User: The target is a sigma factor from Gammaproteobacteria, possibly just one domain of it.

Target sequence: MVLELLEDIARLLEGLKPEVRKVFLMVQCDWLTYKLITKQMGISLRSVERYVAEALYYCSVLRYGANE

Starting nanobody, numbered sequentially along the chain: DVQLVESGGGLVQAGGSLRVSCAASGRTSSLLAMGWFRQAPGKEREFVAAINLIGGNTYYADSVKGRFTISRDSAKNTVYLQMNSLKPEDTAVYYCAAAIFLSRDRASQPSQYDYWGQGTQVTVSS

Folding the sequences together gives this model.
């Protein structure tokens, strides 16, 4: 259901830094290209890639817990 | 877990149309994207189209743009691929795929998809 998906996204977003969260939403929800995100946020491609990786790592920790 | 089941494949003459469907079941609330790939004998699996399940954005391979349309049933976990102006080169097994996370920049990469169906055969005769 759409409500369940939105709640899952909200839980994922709670712990992310604001700029990481914004990039993740642009990538995953709006499906903007990395190139467009660099222009809209005024950040480098490397920063976009780093923020996406950070968000994905954070999501994996939430799903599997802090086992380290 | 998520299971994907394709249907609607078959034989069609060149220039014709066909619609294939993919029904998702199981823990589908975690899925953010679904898409279609195809594989002809002796070739690598090729990206066809993908749809973002949140915003409804679509992305197509250049070879099918303007002829194929990916869509979803808003009430169901079902995705469709409407194939128009079919060519013999479109002959392949069509696979449904689903992803927990998917960027548009990587949507053409099979490794980015977490779940796969068993495929449905589409044959386009000349």
């Amino acid at each position: 259901m759409v409500l369940e998906l939105l709640e899952d996204i909200a839980r994922l977003l709670e712990g992310l830094k604001p700029e990481v969260r914004k990039v993740f939403l642009m990538v995953q929800c709006d499906w903007l290209t990395y190139k467009l995100i660099t222009k809209q946020m005024g950040i480098s491609l490397r920063s976009v890639e780093r923020y996406v990786a950070e968000a994905l790592y954070y999501c994996s920790v939430l799903r599997y817990g802090a086992n380290e | 877990d998520v299971q994907l089941v394709e249907s609607g494949g078959g034989l069609v003459q060149a220039g014709g149309s066909l619609r294939v469907s993919c029904a998702a079941s199981g823990r589908t609330s975690s899925l953010l994207a679904m898409g279609w790939f195809r594989q002809a004998p002796g070739k690598e699996r090729e990206f066809v189209a993908a749809i973002n399940l949140i915003g409804g954005n679509t992305y197509y391979a250049d070879s099918v743009k303007g002829r194929f349309t990916i869509s979803r049933d808003s009430a169901k976990n079902t995705v469709y691929l409407q194939m128009n102006s079919l060519k013999p080169e479109d002959t392949a097994v069509y696979y449904c795929a689903a992803a927990i996370f998917l960027s548009r920049d990587r949507a053409s990469q099979p490794s980015q998809y977490d779940y796969w169906g068993q495929g449905t055969q589409v044959t386009v005769s000349s």

Advisor: Every structure and outcome here is a prediction, and none rests on a binding measurement.

User: What happens in the first round, with the binder's alanine 50 to proline?

Advisor: Predicted binding is improved, making this the best design so far. In CDR2, both Ala50 and Pro50 rest against the target's Trp31, while the binder's Arg104 loses contact with target Thr33. Proline's rigid ring may fit the tryptophan more snugly, though the contacts alone don't explain the gain.

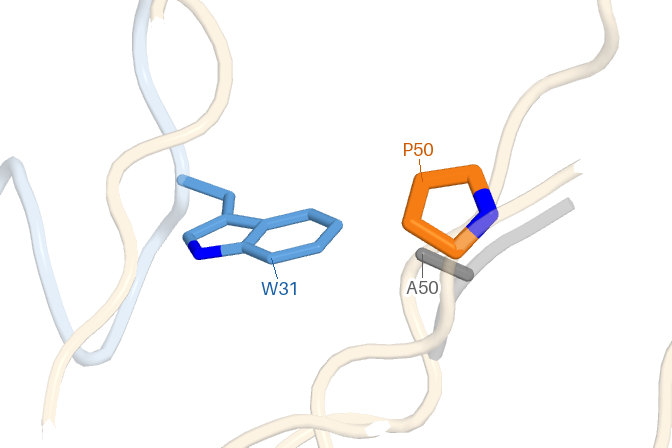
Alanine 50 to proline beside target Trp31, with the old side chain gray, the new one orange and target residues blue. In every panel, a dashed line is a polar contact in that particular model; some don't hold up in repeat predictions, and the text doesn't count them.

User: What about aspartate 105 to tryptophan with alanine 107 to valine, both in CDR3?

Advisor: Predicted affinity decreases sharply, and both edits are dropped. Asp105 normally lies against the target's Thr33 and Tyr34 and hydrogen bonds to the Tyr34 backbone, while Ala107 just grazes target Trp31. The variant has no reliable bound structure. Losing that bond or adding bulk could be responsible.

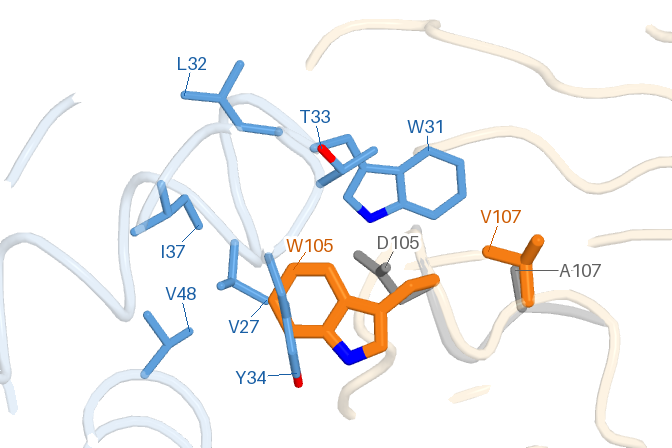
Aspartate 105 to tryptophan and alanine 107 to valine, overlaid on the earlier pose near target Trp31, Thr33 and Tyr34.

User: And arginine 106 to tyrosine, in the same loop?

Advisor: Predicted binding is essentially unchanged, so Arg106 stays. The arginine only brushes the target's Tyr34, whereas the tyrosine packs against it. The binder's Phe101 also trades target Cys59 for Val27, and its Arg104 regains target Thr33. These shifts bring no clear net benefit.

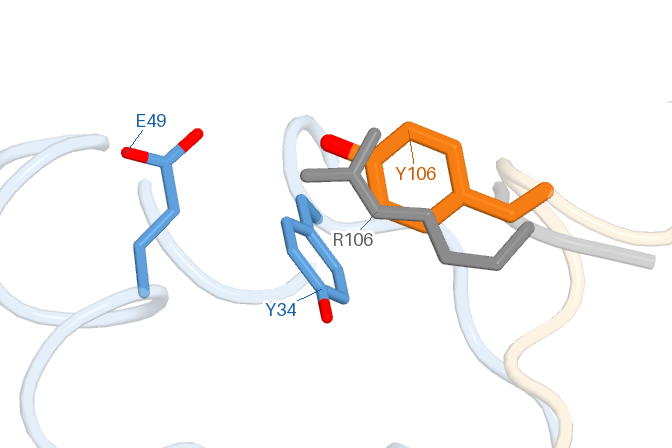
Arginine 106 to tyrosine with target Tyr34 and Glu49.

User: How do isoleucine 100 to arginine and aspartate 105 to methionine fare?

Advisor: The pair gives a much poorer predicted binder and is discarded. Ile100, in CDR3, sits against the target's Arg63, so an arginine there might be repelled. Methionine also cannot reproduce the side-chain hydrogen bonding of Asp105. With no dependable model of the complex, either explanation remains open.

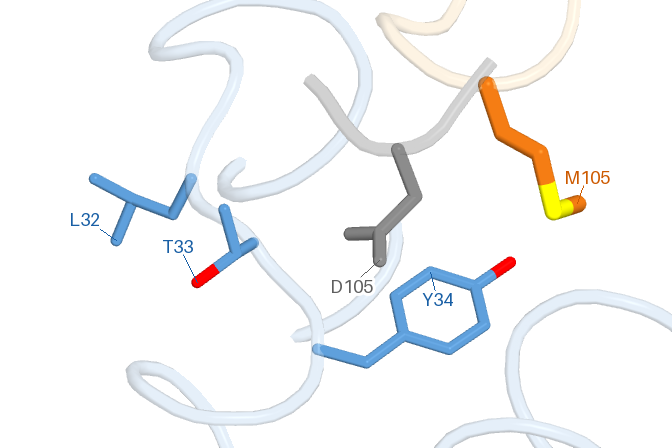
Aspartate 105 to methionine near target Leu32, Thr33 and Tyr34.

User: Next come serine 29 to leucine, phenylalanine 101 to isoleucine and arginine 104 to glycine.

Advisor: Predicted binding is greatly reduced, and none is kept. In CDR1, Ser29 skims the target's Glu4 and Leu5. In CDR3, Phe101 nestles among target Phe24, Gln28, Leu56 and Cys59, and Arg104 leans on target Trp31. The variant's placement is uncertain. Isoleucine may underfill the phenylalanine's site and glycine may loosen the loop, but the effects can't be separated.

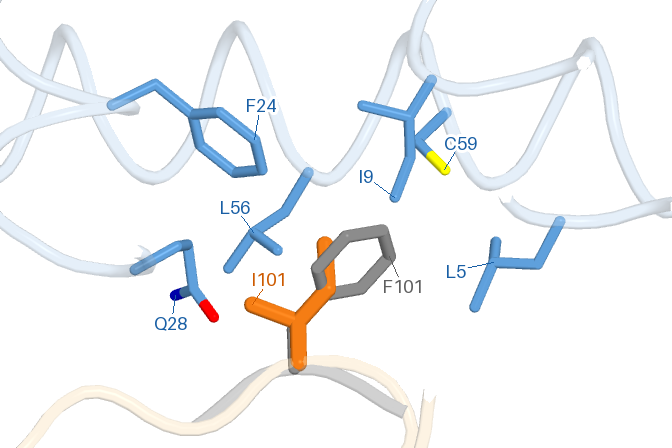
Phenylalanine 101 to isoleucine, overlaid on the earlier pose among target Phe24, Gln28, Leu56 and Cys59.

User: What of proline 50 to alanine, leucine 53 to tryptophan and arginine 106 to leucine?

Advisor: Predicted affinity decreases, so the best design so far stands. Ala50 keeps only a faint touch on the target's Trp31, where proline packs against it. Position 53 in CDR2 makes no lasting contact with either side chain, and Leu106 loses the arginine's slight contact with target Tyr34. This fits the first round's preference for proline, although the other edits may contribute.

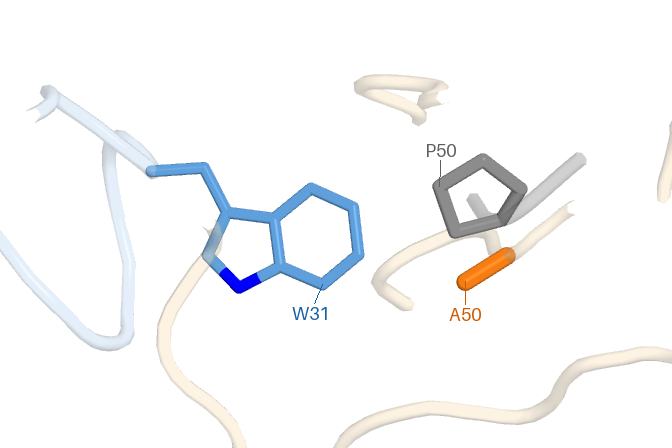
Proline 50 to alanine beside target Trp31.

User: Now glycine 55 to serine, phenylalanine 101 to tryptophan and arginine 106 to tyrosine?

Advisor: This is a better predicted binder, and all three edits carry forward. In CDR2, Ser55 hydrogen bonds to the backbone of the target's Cys29, where glycine has no stable contact. Trp101 keeps the phenylalanine's partners and also reaches target Leu12, suggesting that the larger ring fills this mostly hydrophobic site better. Tyr106 again meets target Tyr34, and the binder's Ile54 and Ala107 gain packing on target Leu5 and Trp31, respectively. Since Tyr106 alone makes little difference, the gain probably involves Ser55, Trp101 or both.

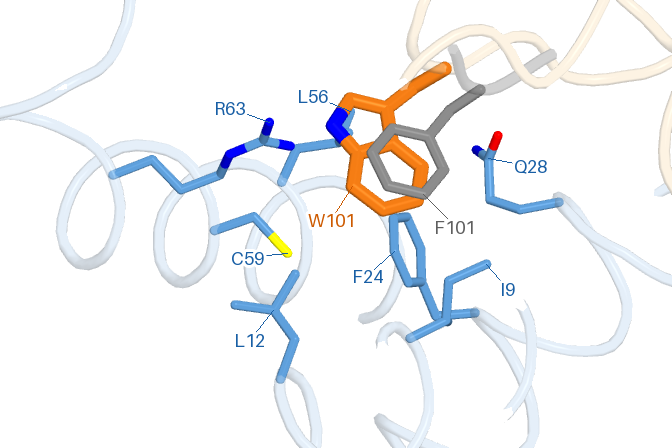
Phenylalanine 101 to tryptophan among target Leu12, Phe24, Gln28, Leu56 and Cys59.

User: What does aspartate 105 to methionine do by itself?

Advisor: Predicted affinity decreases steeply, so Asp105 stays. The aspartate holds the target's Thr33 and Tyr34, while the methionine variant finds no convincing way to dock. This isolates the position, and suggests that a short side chain able to hydrogen bond to the target's Tyr34 backbone matters more than hydrophobic bulk. It may also explain the earlier losses involving Asp105.

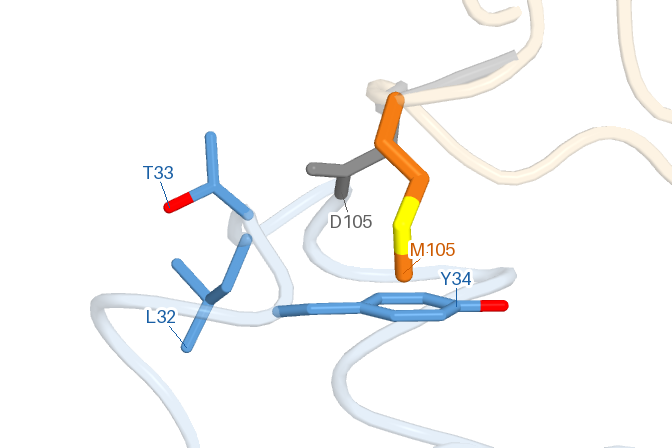
Aspartate 105 to methionine, overlaid on the earlier pose near target Leu32, Thr33 and Tyr34.

User: How about proline 50 to methionine with serine 55 to tyrosine?

Advisor: Predicted binding is strongly reduced, and neither edit is retained. Pro50 fits against the target's Trp31 and Ser55 bonds to the target's Cys29 backbone, but the variant yields no trustworthy complex. Both replacements are much larger, so crowding around CDR2 is a plausible cause.

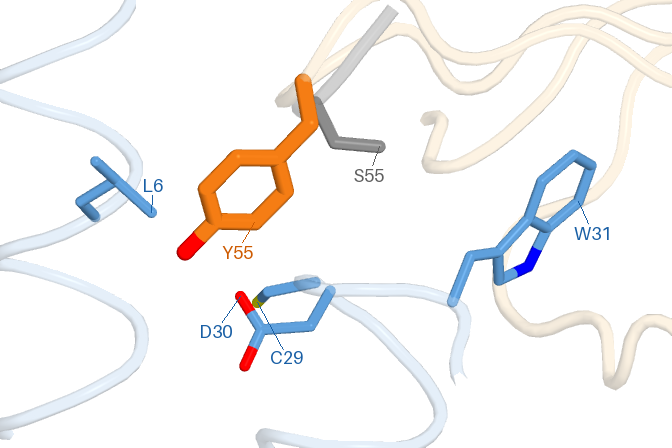
Serine 55 to tyrosine, overlaid on the earlier pose near target Cys29, Asp30 and Trp31.

User: And serine 30 to arginine with isoleucine 100 to valine?

Advisor: Predicted affinity increases greatly, and this becomes the best design so far. Beforehand, Ser30 in CDR1 and Ile100 in CDR3 make only glancing contact with the target's Arg63. Now Arg30 hydrogen bonds to that residue's backbone and lies along target Tyr64, while Val100 packs against target Tyr64, Gly65 and Ala66. The binder's Trp101 also gains Tyr64, and its Asp114 and Tyr115 gain Ala66. Arginine's reach and valine's smaller size may together let the target's C-terminal tail settle onto the binder.

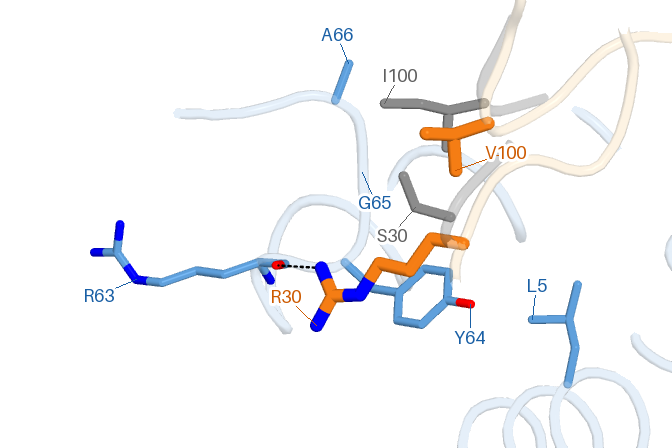
Isoleucine 100 to valine and serine 30 to arginine with target Arg63, Tyr64, Gly65 and Ala66.

User: What follows from isoleucine 51 to valine and serine 103 to arginine?

Advisor: The result is a far poorer predicted binder, and both are set aside. Ile51 in CDR2 grazes the target's Trp31, and Ser103 in CDR3 lightly touches target Val27, Gln28, Trp31 and Tyr34. The variant has no well-defined binding mode. Arginine may be too large for such close surroundings, though valine could share the blame.

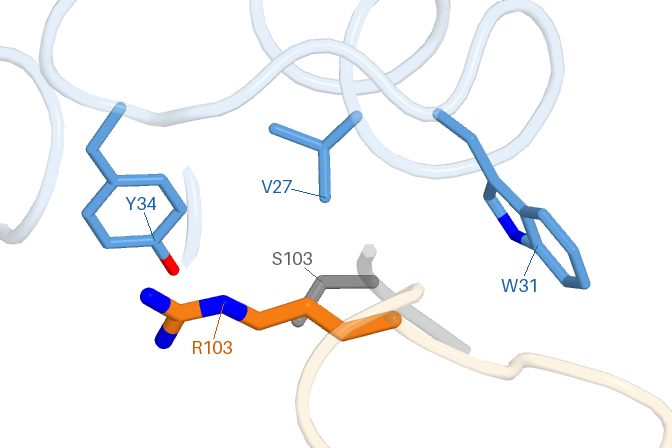
Serine 103 to arginine near target Val27, Trp31 and Tyr34.

User: What about isoleucine 51 to histidine?

Advisor: Predicted binding is reduced, so Ile51 remains. Both side chains only brush the target's Trp31, but the binder's Ala107 loses its packing on Trp31 and its Tyr115 loses a hydrogen bond to the target's Asn67 backbone. The effect looks indirect, perhaps because a polar ring supports the binder's loops less well.

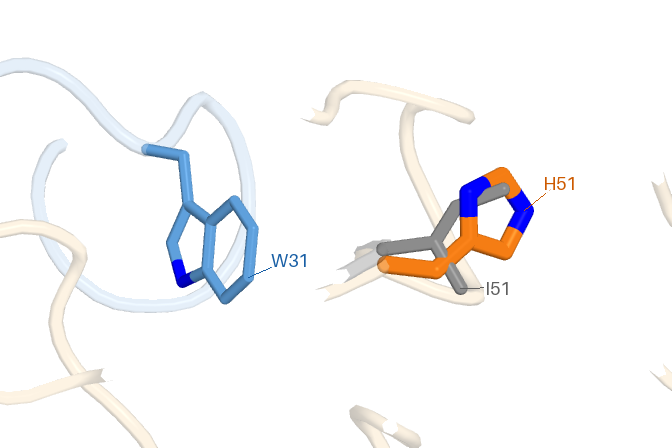
Isoleucine 51 to histidine beside target Trp31.

User: Next are asparagine 52 to isoleucine, aspartate 105 to threonine and tyrosine 115 to valine.

Advisor: Predicted affinity decreases heavily, and all three are rejected. Each original residue hydrogen bonds to the target's backbone: Asn52 in CDR2 to Gln28, and Asp105 and Tyr115 in CDR3 to Tyr34 and Asn67. Asn52 also rests on target Trp31, and Tyr115 on target Ala66. No credible complex emerges, possibly because several polar anchors change at once.

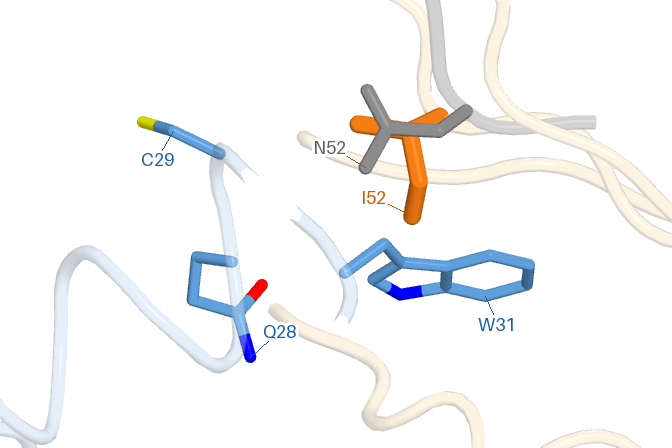
Asparagine 52 to isoleucine near target Gln28, Cys29 and Trp31.

User: How do leucine 32 to phenylalanine and arginine 104 to isoleucine compare?

Advisor: They make a much poorer predicted binder and are not kept. In CDR1, Phe32 meets the same target residues as the leucine: Leu5, Ile9 and Gln28. Ile104 likewise keeps target Trp31 and Thr33. However, the binder's Arg30 loses its bond to target Arg63, and its Val100 loses target Tyr64 and Gly65. The loss may come from disturbing the tail, though it is unclear which edit does so.

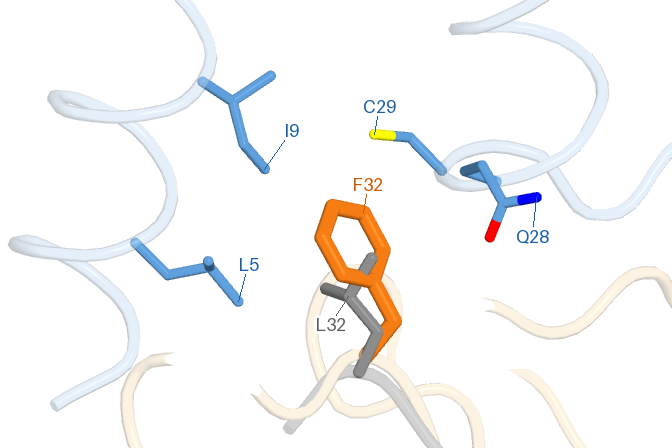
Leucine 32 to phenylalanine with target Leu5, Ile9, Gln28 and Cys29.

User: And arginine 30 to isoleucine?

Advisor: Predicted binding is reduced by a large margin, so Arg30 stays. Isoleucine packs against the target's Tyr64 and Gly65, but its side chain cannot hydrogen bond to the Arg63 backbone. The binder's Val100 also loses target Gly65 and Ala66, and its Asp114 loses Ala66. A long hydrogen-bond donor seems to secure the tail in a way that packing alone cannot.

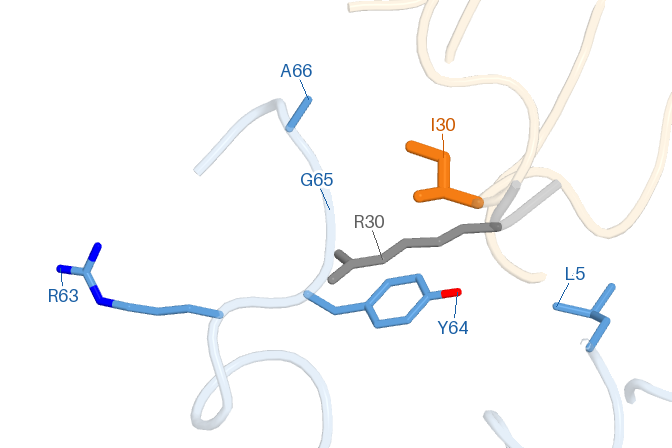
Arginine 30 to isoleucine with target Arg63, Tyr64, Gly65 and Ala66.

User: What about serine 29 to glycine with leucine 102 to arginine?

Advisor: Predicted affinity decreases sharply, and neither edit carries forward. Ser29 hardly meets the target's Leu5, whereas Leu102 in CDR3 packs against target Trp31 and uses its backbone to hydrogen bond with target Gln28 and Trp31. The variant cannot be placed with confidence. A charge at this central position is the likelier cause, but glycine could also loosen CDR1.

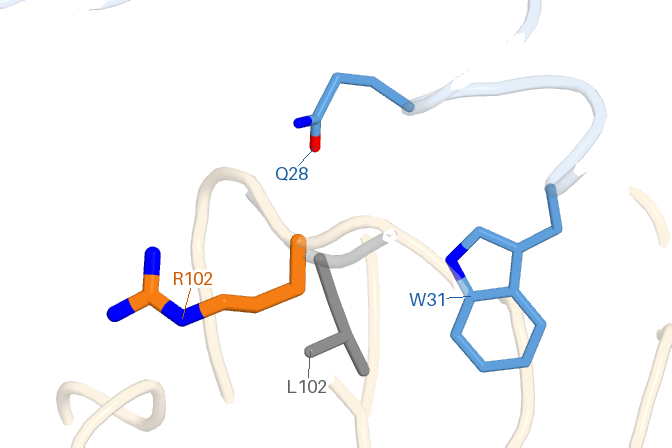
Leucine 102 to arginine near target Gln28 and Trp31.

User: What does arginine 104 to asparagine do?

Advisor: Predicted binding is about the same, and Arg104 is retained. Asparagine still packs against the target's Trp31, giving up target Thr33 but adding a hydrogen bond to the Trp31 backbone. The exchange appears even, so the positive charge seems dispensable.

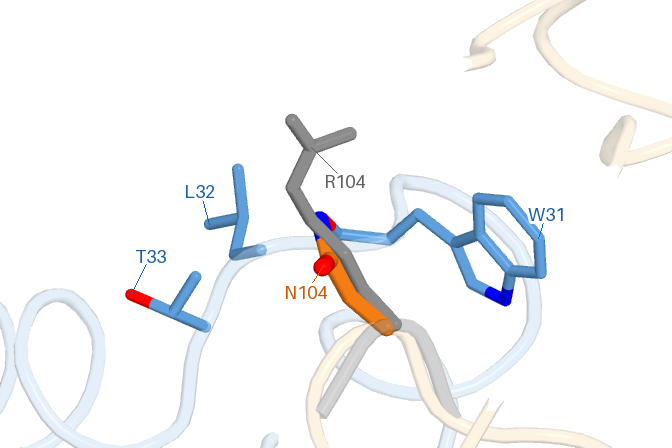
Arginine 104 to asparagine with target Trp31, Leu32 and Thr33.

User: Which design is best overall, and what does this target want?

Advisor: The design from round ten is best, and it is a far better predicted binder than the start. It carries Arg30, Pro50, Ser55, Val100, Trp101 and Tyr106.

Its sequence is: DVQLVESGGGLVQAGGSLRVSCAASGRTSRLLAMGWFRQAPGKEREFVAPINLISGNTYYADSVKGRFTISRDSAKNTVYLQMNSLKPEDTAVYYCAAAVWLSRDYASQPSQYDYWGQGTQVTVSS

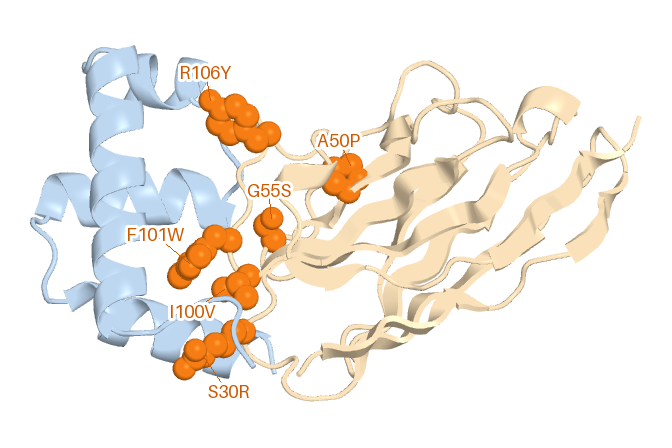
The whole final complex, with the target pale blue, the binder pale orange and side chains that differ from the start as orange spheres.

The predictions favor surrounding the target's Trp31 with the binder's compact Pro50, polar Asn52 and hydrophobic Leu102. They also favor a large aromatic at binder position 101, facing target Leu12, Phe24, Leu56 and Cys59. Hydrogen bonds to the target's backbone recur throughout, from the binder's Arg30, Asn52, Ser55, Asn57, Asp105 and Tyr115. Single edits most clearly support Asp105 beside target Tyr34, and Arg30, which joins the small hydrophobic Val100 in holding the target's tail.

Binder positions 104 and 106 tolerate some variation. The predictions argue against hydrophobic replacements for Arg30 or Asp105, and against histidine at binder position 51. Less certainly, since these edits come in combinations, they disfavor extra bulk at binder positions 32, 50 and 55, and arginine at 100, 102 or 103.